Researcher: How does a nanobody hold a site where hydrophobic strand residues lie among arginines, a lysine and a glutamate? It has to cover the greasy surface without leaving buried charges unpaired. The target is a DUF6883 domain-containing protein from Pseudomonadota.

Target sequence: MMPLQAVGMGHRPSAIYLPECDRLHIERAKIVDYLLSDGNGRGKAGFFRRLGFHSDRWEELADALRHQASSNPVCSQFDSPYGTRYVVEGSLLSPDGRWPPARIATVWLLESATSQRPRLITAFPA

Starting nanobody: EVQLVESGGGLVQPGGSLTLSCAASGFAFRFWYMAWYRQAPGKKRELVAGISSEDDTNYMDSVKGRFTISRDNAKNSVYLQMNSLRAEDTAVYYCARHYSGGGGIPFGVGSWGQGTLVTVSS

Computed backbone of the complex, before any changes:
């Protein structure tokens, strides 16, 4: 087993949950122009649409992502000069009502210099 | 229960070839950035090659033109074709899945395999 901190290793999370998890920031463009955009890679937009999410009601996906991130512990943390990235894995409640809920990873950035709340970077099926 | 299981390592002469395989399970493989790392005795584990969910590839300089990473989403597998092997390629090779940021750019390893040993010896 290689030692921790060798190369590309995540650090043990410094907190059980995201900091400021009641104030998570999600830009509309991240939902509409990235996660639900056909131009952003292999079927990610299709994945969210099959769950019942739509750009016309982008707040539904934003709210579901905040719930996923606040209801589950941080599973990995990566520090950098620009801030800390947090990864949260867990169930995404979705409009199609499926059971069991789809499992996703969400990635959040808390910038070291300017931000007081984590901002959504991306989300994808876990 | 994420699993990454490497195979294909062995002993080979300089100039020879090997194909490494990584069988993945327990996660939505096709959406993940996958990579091969290697670690020689006394050295840090280093990124050898990576492949995005969009099949974009990256290689460390010393292996460009000799190694090829590929993926097969139907088989949940990643491969590393290693040609023109040199003694300095001797290492334990590890399959890894990466977390990615915006634009699909990887930023950290989420899971490692147990590794497969490649020995290049004359």
């Amino acid at each position: 087993m290689m030692p921790l901190q060798a190369v590309g290793m995540g650090h043990r999370p410094s907190a059980i949950y995201l900091p400021e998890c009641d104030r998570l920031h999600i830009e509309r463009a991240k939902i509409v122009d990235y996660l639900l955009s056909d131009g952003n890679g292999r079927g990610k937009a299709g994945f969210f649409r099959r769950l019942g999410f739509h750009s016309d009601r982008w707040e539904e996906l934003a709210d579901a992502l905040r719930h996923q991130a606040s209801s589950n512990p941080v599973c990995s943390q990566f520090d950098s000069p620009y801030g800390t990235r947090y990864v949260v894995e867990g169930s995404l409640l979705s409009p199609d009502g499926r059971w069991p809920p789809a499992r996703i990873a969400t990635v959040w950035l808390l910038e070291s210099a300017t931000s007081q709340r984590p901002r959504l970077i991306t989300a994808f099926p876990a | 229960e994420v699993q990454l299981v490497e195979s294909g390592g062995g002993l080979v002469q300089p100039g020879g070839s090997l194909t490494l395989s990584c069988a993945a399970s327990g996660f939505a493989f096709r959406f993940w950035y996958m990579a091969w790392y290697r670690q020689a005795p006394g050295k840090k584990r280093e990124l050898v090659a990576g492949i995005s969910s969009e099949d974009d590839t990256n290689y460390m300089d010393s292996v460009k033109g000799r190694f090829t990473i590929s993926r097969d989403n139907a088989k949940n597998s990643v491969y590393l074709q290693m040609n023109s092997l040199r003694a300095e390629d001797t290492a334990v090779y590890y399959c890894a899945r990466h977390y990615s940021g915006g634009g699909g750019i990887p930023f950290g390893v989420g899971s490692w395999g147990q590794g497969t040993l490649v020995t290049v010896s004359s």

Modeller: Every structure and outcome here is computed, and none comes from measurement. Numbering runs sequentially along each chain, without an antibody scheme. Initially, the binder's CDR1 loop sets Phe31 and Trp32 against the target's C-terminal end, CDR2 meets target Arg42, and CDR3 lays Tyr99 and Phe107 on target Phe78 and Val87. Each mutant is compared with the baseline, the best design so far.

Researcher: Does Phe107→Val improve recognition of the target?

Modeller: No, predicted recognition worsens. The smaller side chain gives up target Val107 and reaches target Gln77. The pose shifts, and despite some new packing, binder Arg97 loses its salt bridge to target Glu89 and binder Tyr99 leaves target Phe78.

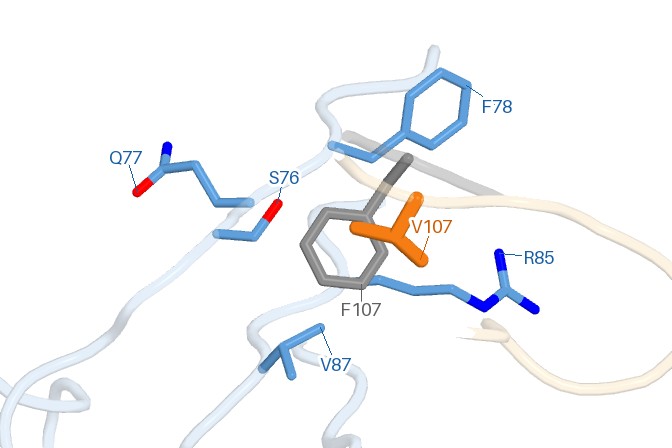
Phe107→Val, with the old binder laid onto the new pose: old side chain gray, new one orange, and target residues, including Gln77, Phe78 and Val87, blue. These views use one predicted model apiece and draw its polar contacts as dashes; the description keeps to bonds found in a majority of the models.

Researcher: Is Asp55→Lys + Gly108→Pro predicted to strengthen or weaken binding?

Modeller: It is predicted to weaken it greatly, leaving no reliable pose. In the baseline, CDR2's Asp55 grazes target Arg42 and CDR3's Gly108 grazes target Phe78. Lysine might repel the arginine, or proline might distort the loop; the pair cannot separate these.

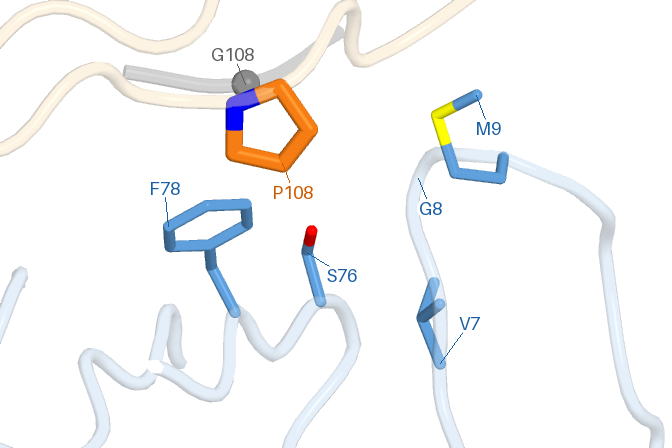
Gly108→Pro, with target Met9, Ser76 and Phe78.

Researcher: Would Gly101→Arg hurt how this binder sticks?

Modeller: Yes, it's predicted to hurt badly. This CDR3 glycine only brushes target Tyr34, Ile121 and Thr122. Arginine brings a positive charge close to target Arg85, probably causing repulsion, and binder Tyr99 stops packing against target Ser76.

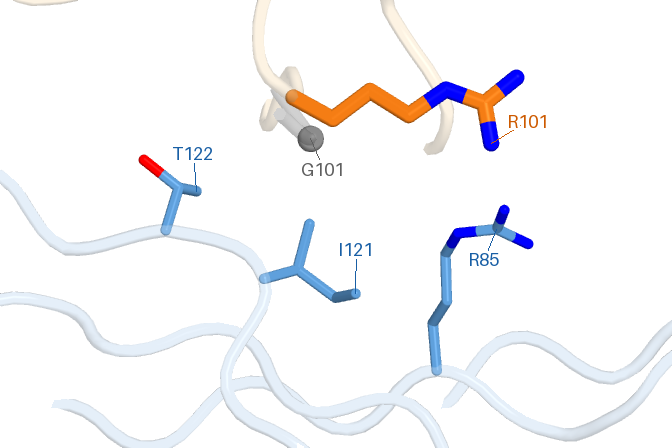
Gly101→Arg, with target Arg85, Ile121 and Thr122.

Researcher: I only have budget for mutants that improve binding. Does Gly101→Ser qualify?

Modeller: It doesn't; predicted binding is flat. Serine hydrogen-bonds to target Arg85, so a small neutral group seems to fit, but the bond may only repay the cost of displacing water. Glycine stays.

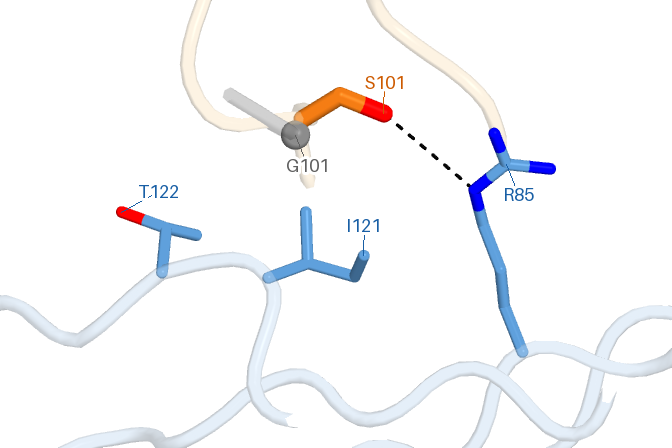
Gly101→Ser, with target Arg85, Ile121 and Thr122.

Researcher: Does Asp55→Gly confer improved recognition?

Modeller: No; modelled recognition is essentially unaffected. The aspartate's marginal contact with target Arg42 disappears, which suggests it contributes little despite the opposite charges.

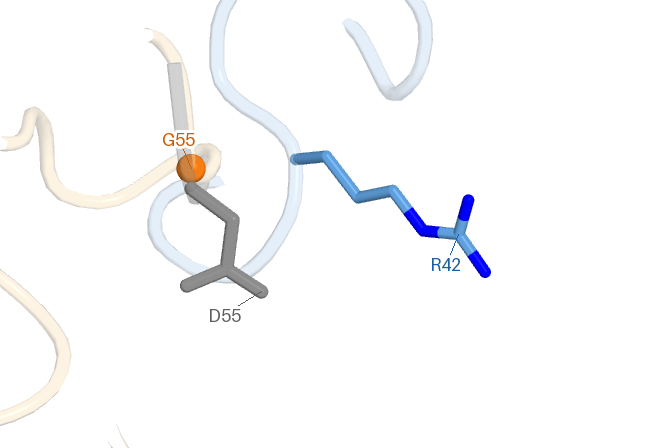
Asp55→Gly, with target Arg42.

Researcher: Should Val109→Pro strengthen or weaken binding?

Modeller: It is predicted to weaken it sharply. This CDR3 valine hardly meets target Phe78, yet the mutant has no dependable pose. Proline restricts the backbone and removes an amide hydrogen, so the likely cost is in loop shape.

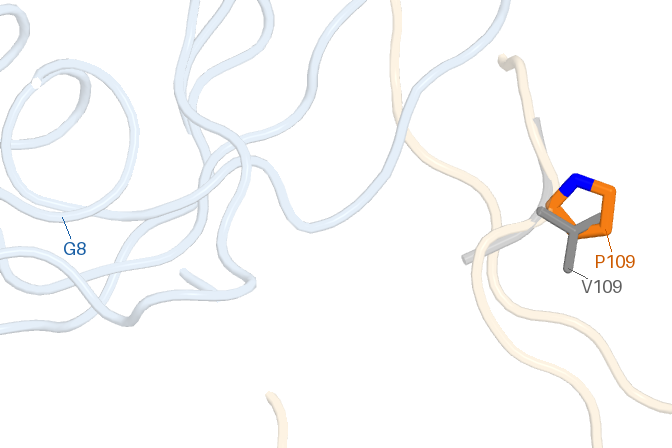
Val109→Pro, with target Gly8.

Researcher: Would Phe27→Trp + Tyr99→Leu hurt binding?

Modeller: Yes, severely in the prediction, with no convincing placement left. CDR1's Phe27 only skims target Ala126, whereas binder Tyr99 lies against target Ser76, Phe78 and Val87 and hydrogen-bonds to target Glu89. Leucine has neither ring nor hydroxyl, a plausible cause, though the bulkier tryptophan may share the blame.

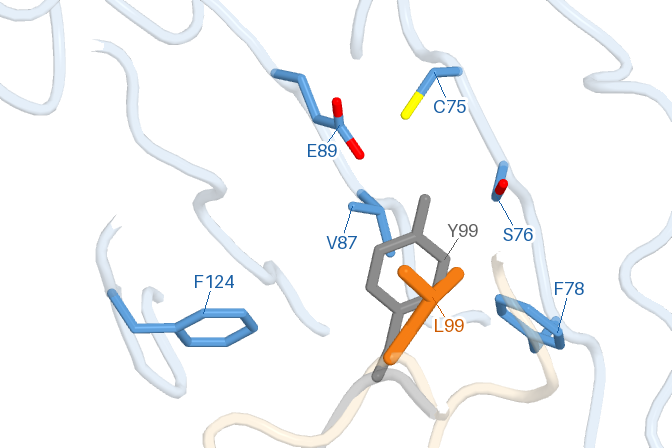
Tyr99→Leu, laid onto the earlier design's pose, with target Ser76, Phe78, Val87 and Glu89.

Researcher: Does Ser53→Asp qualify for my budget?

Modeller: It qualifies; predicted binding goes up. The CDR2 serine lightly touches target Arg42, while aspartate lightly touches both that arginine and target Lys44. A negative charge near two positive ones probably helps even without tight contact. Asp53 joins the baseline.

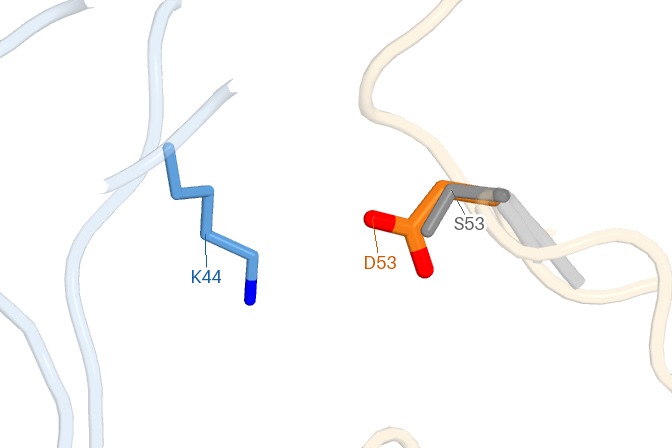
Ser53→Asp, with target Lys44.

Researcher: With Asp53 in place, does Phe107→Val improve recognition?

Modeller: No; computed recognition is about the same. Valine again leaves target Val107, now reaching target Ser76 and Gln77. In the shifted pose, binder Tyr99 trades target Phe78 for Cys75 and Ala105, and binder Phe31 gains target Phe124. The changes seem to cancel, and the baseline keeps phenylalanine.

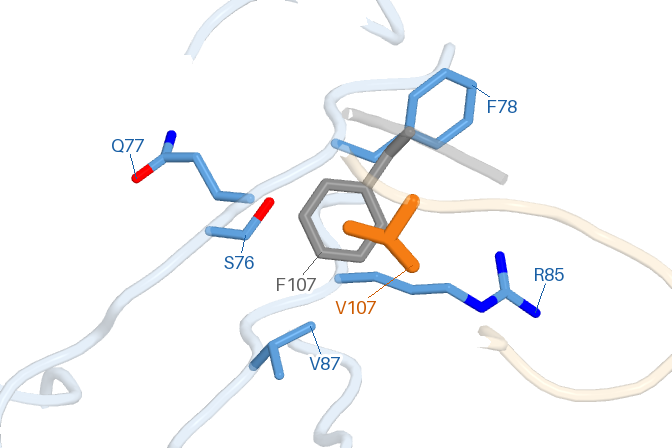
Phe107→Val, with the old binder laid onto the new pose, and target Ser76, Gln77 and Phe78.

Researcher: Is Phe107→Tyr predicted to strengthen or weaken binding?

Modeller: To weaken it drastically, with no trustworthy pose. The phenylalanine nestles among target Phe78, Arg85, Val87 and Val107. Tyrosine adds only a hydroxyl, which may lack room or a hydrogen-bond partner in that largely hydrophobic patch.

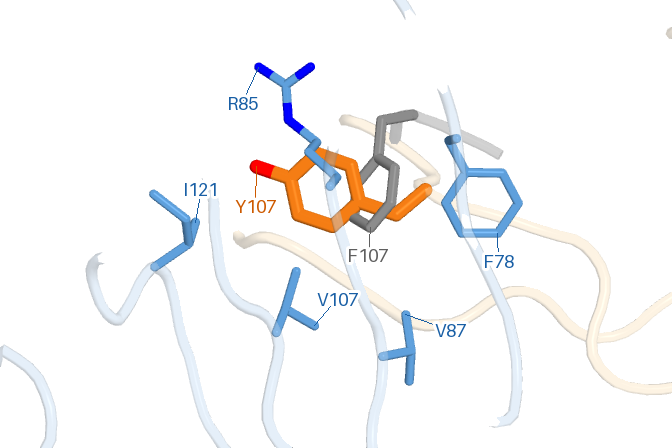
Phe107→Tyr, with target Phe78, Arg85, Val87 and Val107.

Researcher: Would Phe27→Tyr + Phe31→Ala hurt the binder's hold?

Modeller: Yes, it's predicted to hurt. Binder position 27 grazes target Ala126 either way. Binder Phe31 covers target Gly43, Lys44 and Pro125, but alanine reaches only the proline. That lost packing is the likelier cause, although neither replacement is isolated.

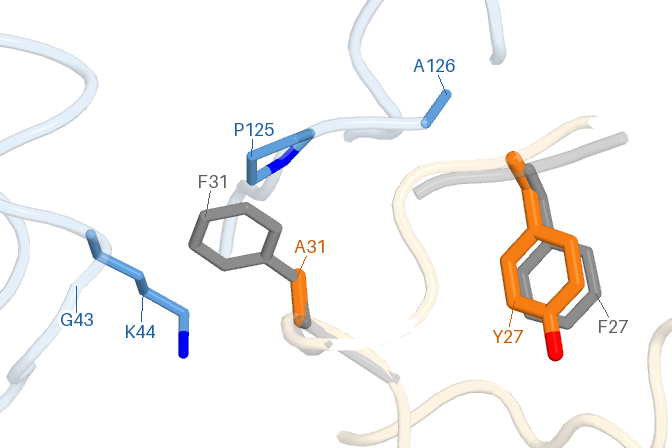
Phe27→Tyr + Phe31→Ala, with target Gly43, Lys44, Pro125 and Ala126.

Researcher: Does Phe27→Leu + Gly108→Asn earn a place in the budget?

Modeller: It doesn't; expected binding falls steeply, and the pose becomes uncertain. The original residues make only glancing contact with target Ala126 and Phe78, respectively, so lost contacts explain little. Either replacement could disturb its own loop.

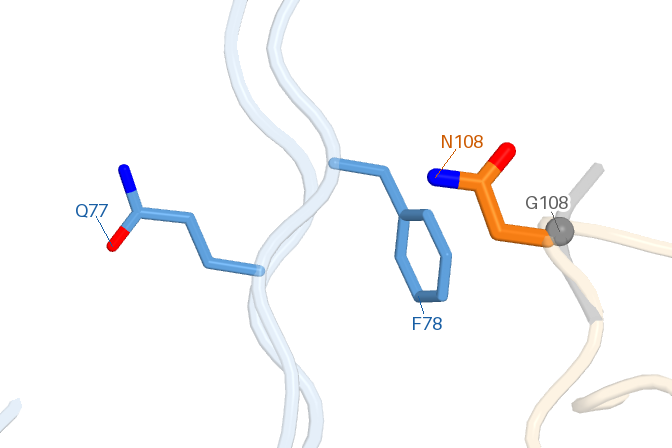
Gly108→Asn, laid onto the earlier design's pose, with target Gln77 and Phe78.

Researcher: Does Gly108→Tyr alone confer improved recognition?

Modeller: No, predicted recognition is far worse, without a credible pose. Glycine sits at the edge of target Phe78, and the loop may need its small size or unusual backbone freedom there. That would also fit the paired mutants carrying proline or asparagine here.

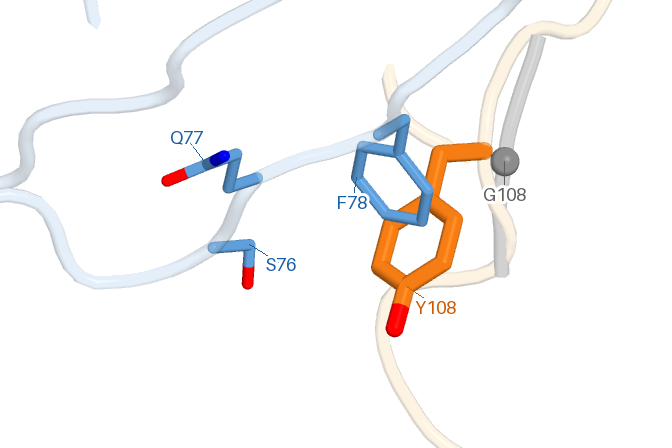
Gly108→Tyr, laid onto the earlier design's pose, with target Ser76, Gln77 and Phe78.

Researcher: Is Trp32→Val expected to strengthen or weaken binding?

Modeller: It is expected to weaken it greatly, and no reliable complex emerges. The tryptophan rests on target Phe124 and hydrogen-bonds to the backbone of target Pro125. Valine offers neither a broad ring nor a side-chain donor, which probably explains the loss.

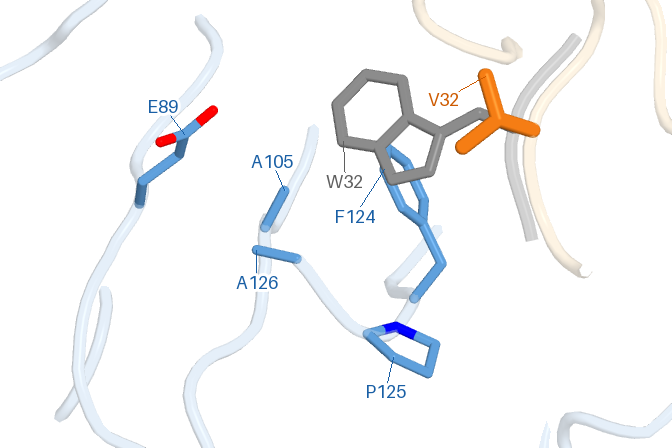
Trp32→Val, with target Phe124, Pro125 and Ala126.

Researcher: Would Gly103→Asn + Gly110→Ala hurt how it sticks?

Modeller: No, it's predicted to help, actually. In CDR3, position 103 swaps a faint contact with target Tyr34 for one with target Arg42, while position 110 has no steady contact before or after. Binder Gly102 gains a backbone hydrogen bond to target Tyr34. Replacing two glycines may steady the loop, but neither replacement can take the credit alone. Both enter the baseline.

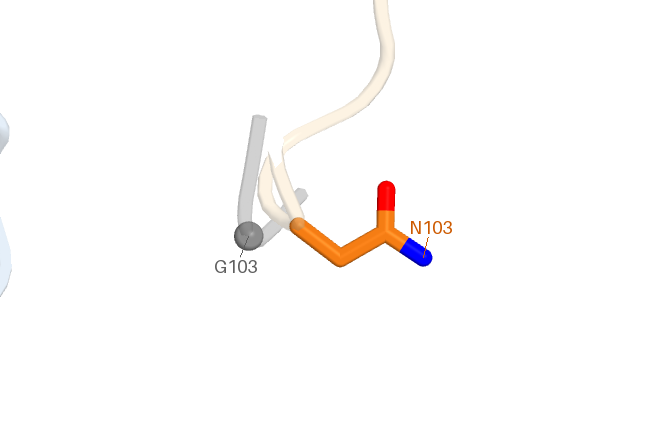
Gly103→Asn, with no target residue close enough to be drawn.

Researcher: On this baseline, does Phe107→Val qualify for the budget?

Modeller: It qualifies; modelled binding goes up, and valine is carried forward. It keeps target Phe78, Arg85 and Val87, exchanging target Val107 for Ser76 and Gln77. As the pose shifts, binder Phe31 gains target Phe124, and binder Tyr99 gains target Cys75 and Ala105. That tyrosine loses target Phe78 and a hydrogen bond to target Ser76, while binder Ala28 loses its backbone bond to target Ala126. The packing resembles that of the earlier Phe107→Val mutants, so it doesn't explain the different outcome. Perhaps the altered CDR3 suits the shifted pose better.

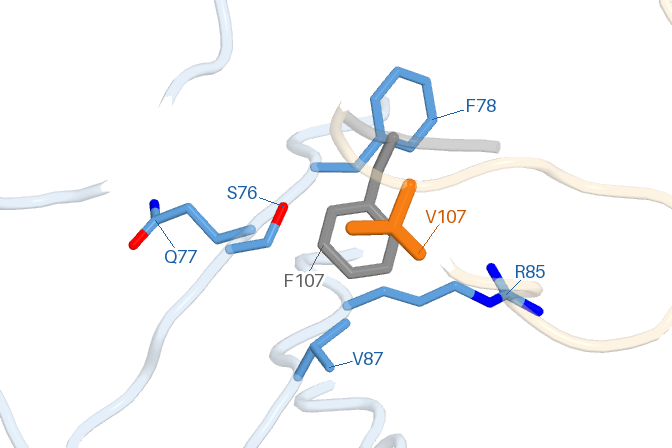
Phe107→Val, with the old binder laid onto the new pose, and target Ser76, Gln77, Phe78, Arg85 and Val87.

Researcher: Does Phe27→His + Val109→Leu improve recognition?

Modeller: No, predicted recognition worsens greatly. Binder position 27 moves its slight contact from target Ala126 to Pro125, and position 109 has no stable contact either way. Binder Arg30 loses its hydrogen bond to the backbone of target Arg42, suggesting an indirect effect on loop placement from either replacement.

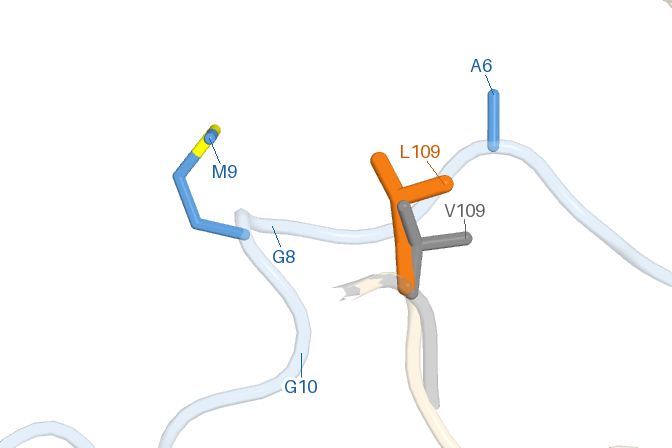
Val109→Leu, with target Ala6, Gly8, Met9 and Gly10.

Researcher: Which design ranks best overall?

Modeller: The one carrying Ser53→Asp + Gly103→Asn + Phe107→Val + Gly110→Ala. Its predicted binding is far better than the start's, and its interface is modelled with confidence.

Its sequence: EVQLVESGGGLVQPGGSLTLSCAASGFAFRFWYMAWYRQAPGKKRELVAGISDEDDTNYMDSVKGRFTISRDNAKNSVYLQMNSLRAEDTAVYYCARHYSGGNGIPVGVASWGQGTLVTVSS

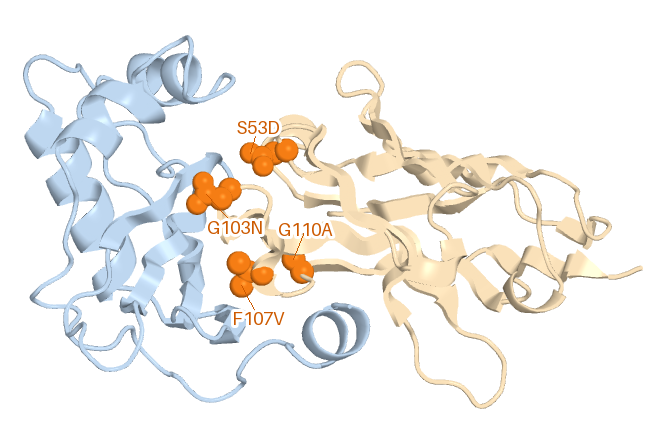
The whole final complex, target pale blue and binder pale orange, with side chains that differ from the start as orange spheres.

Researcher: What does this target want from a binder?

Modeller: The predictions favor aromatic side chains at binder positions 31 and 32, covering target Phe124 and Pro125, with tryptophan bonding to the proline's backbone. Binder Tyr99 combines strand packing with a hydrogen bond to target Glu89. They favor an acid at binder position 53, which forms a salt bridge with target Lys44 in the final design.

In CDR3, they favor a small neutral residue at 101 beside target Arg85, glycine at 108, whose backbone ends up bonded to target Ser76, and Asn103 together with Ala110. Position 107 suits a nonpolar side chain, with valine beating phenylalanine only once the other kept replacements are present. They argue against arginine at 101, tyrosine at 107 or 108, proline at 109, and shrinking the interface aromatics of CDR1. Every mutant replacing binder Phe27 also fares worse, though always with a second change, so keeping it is the cautious choice.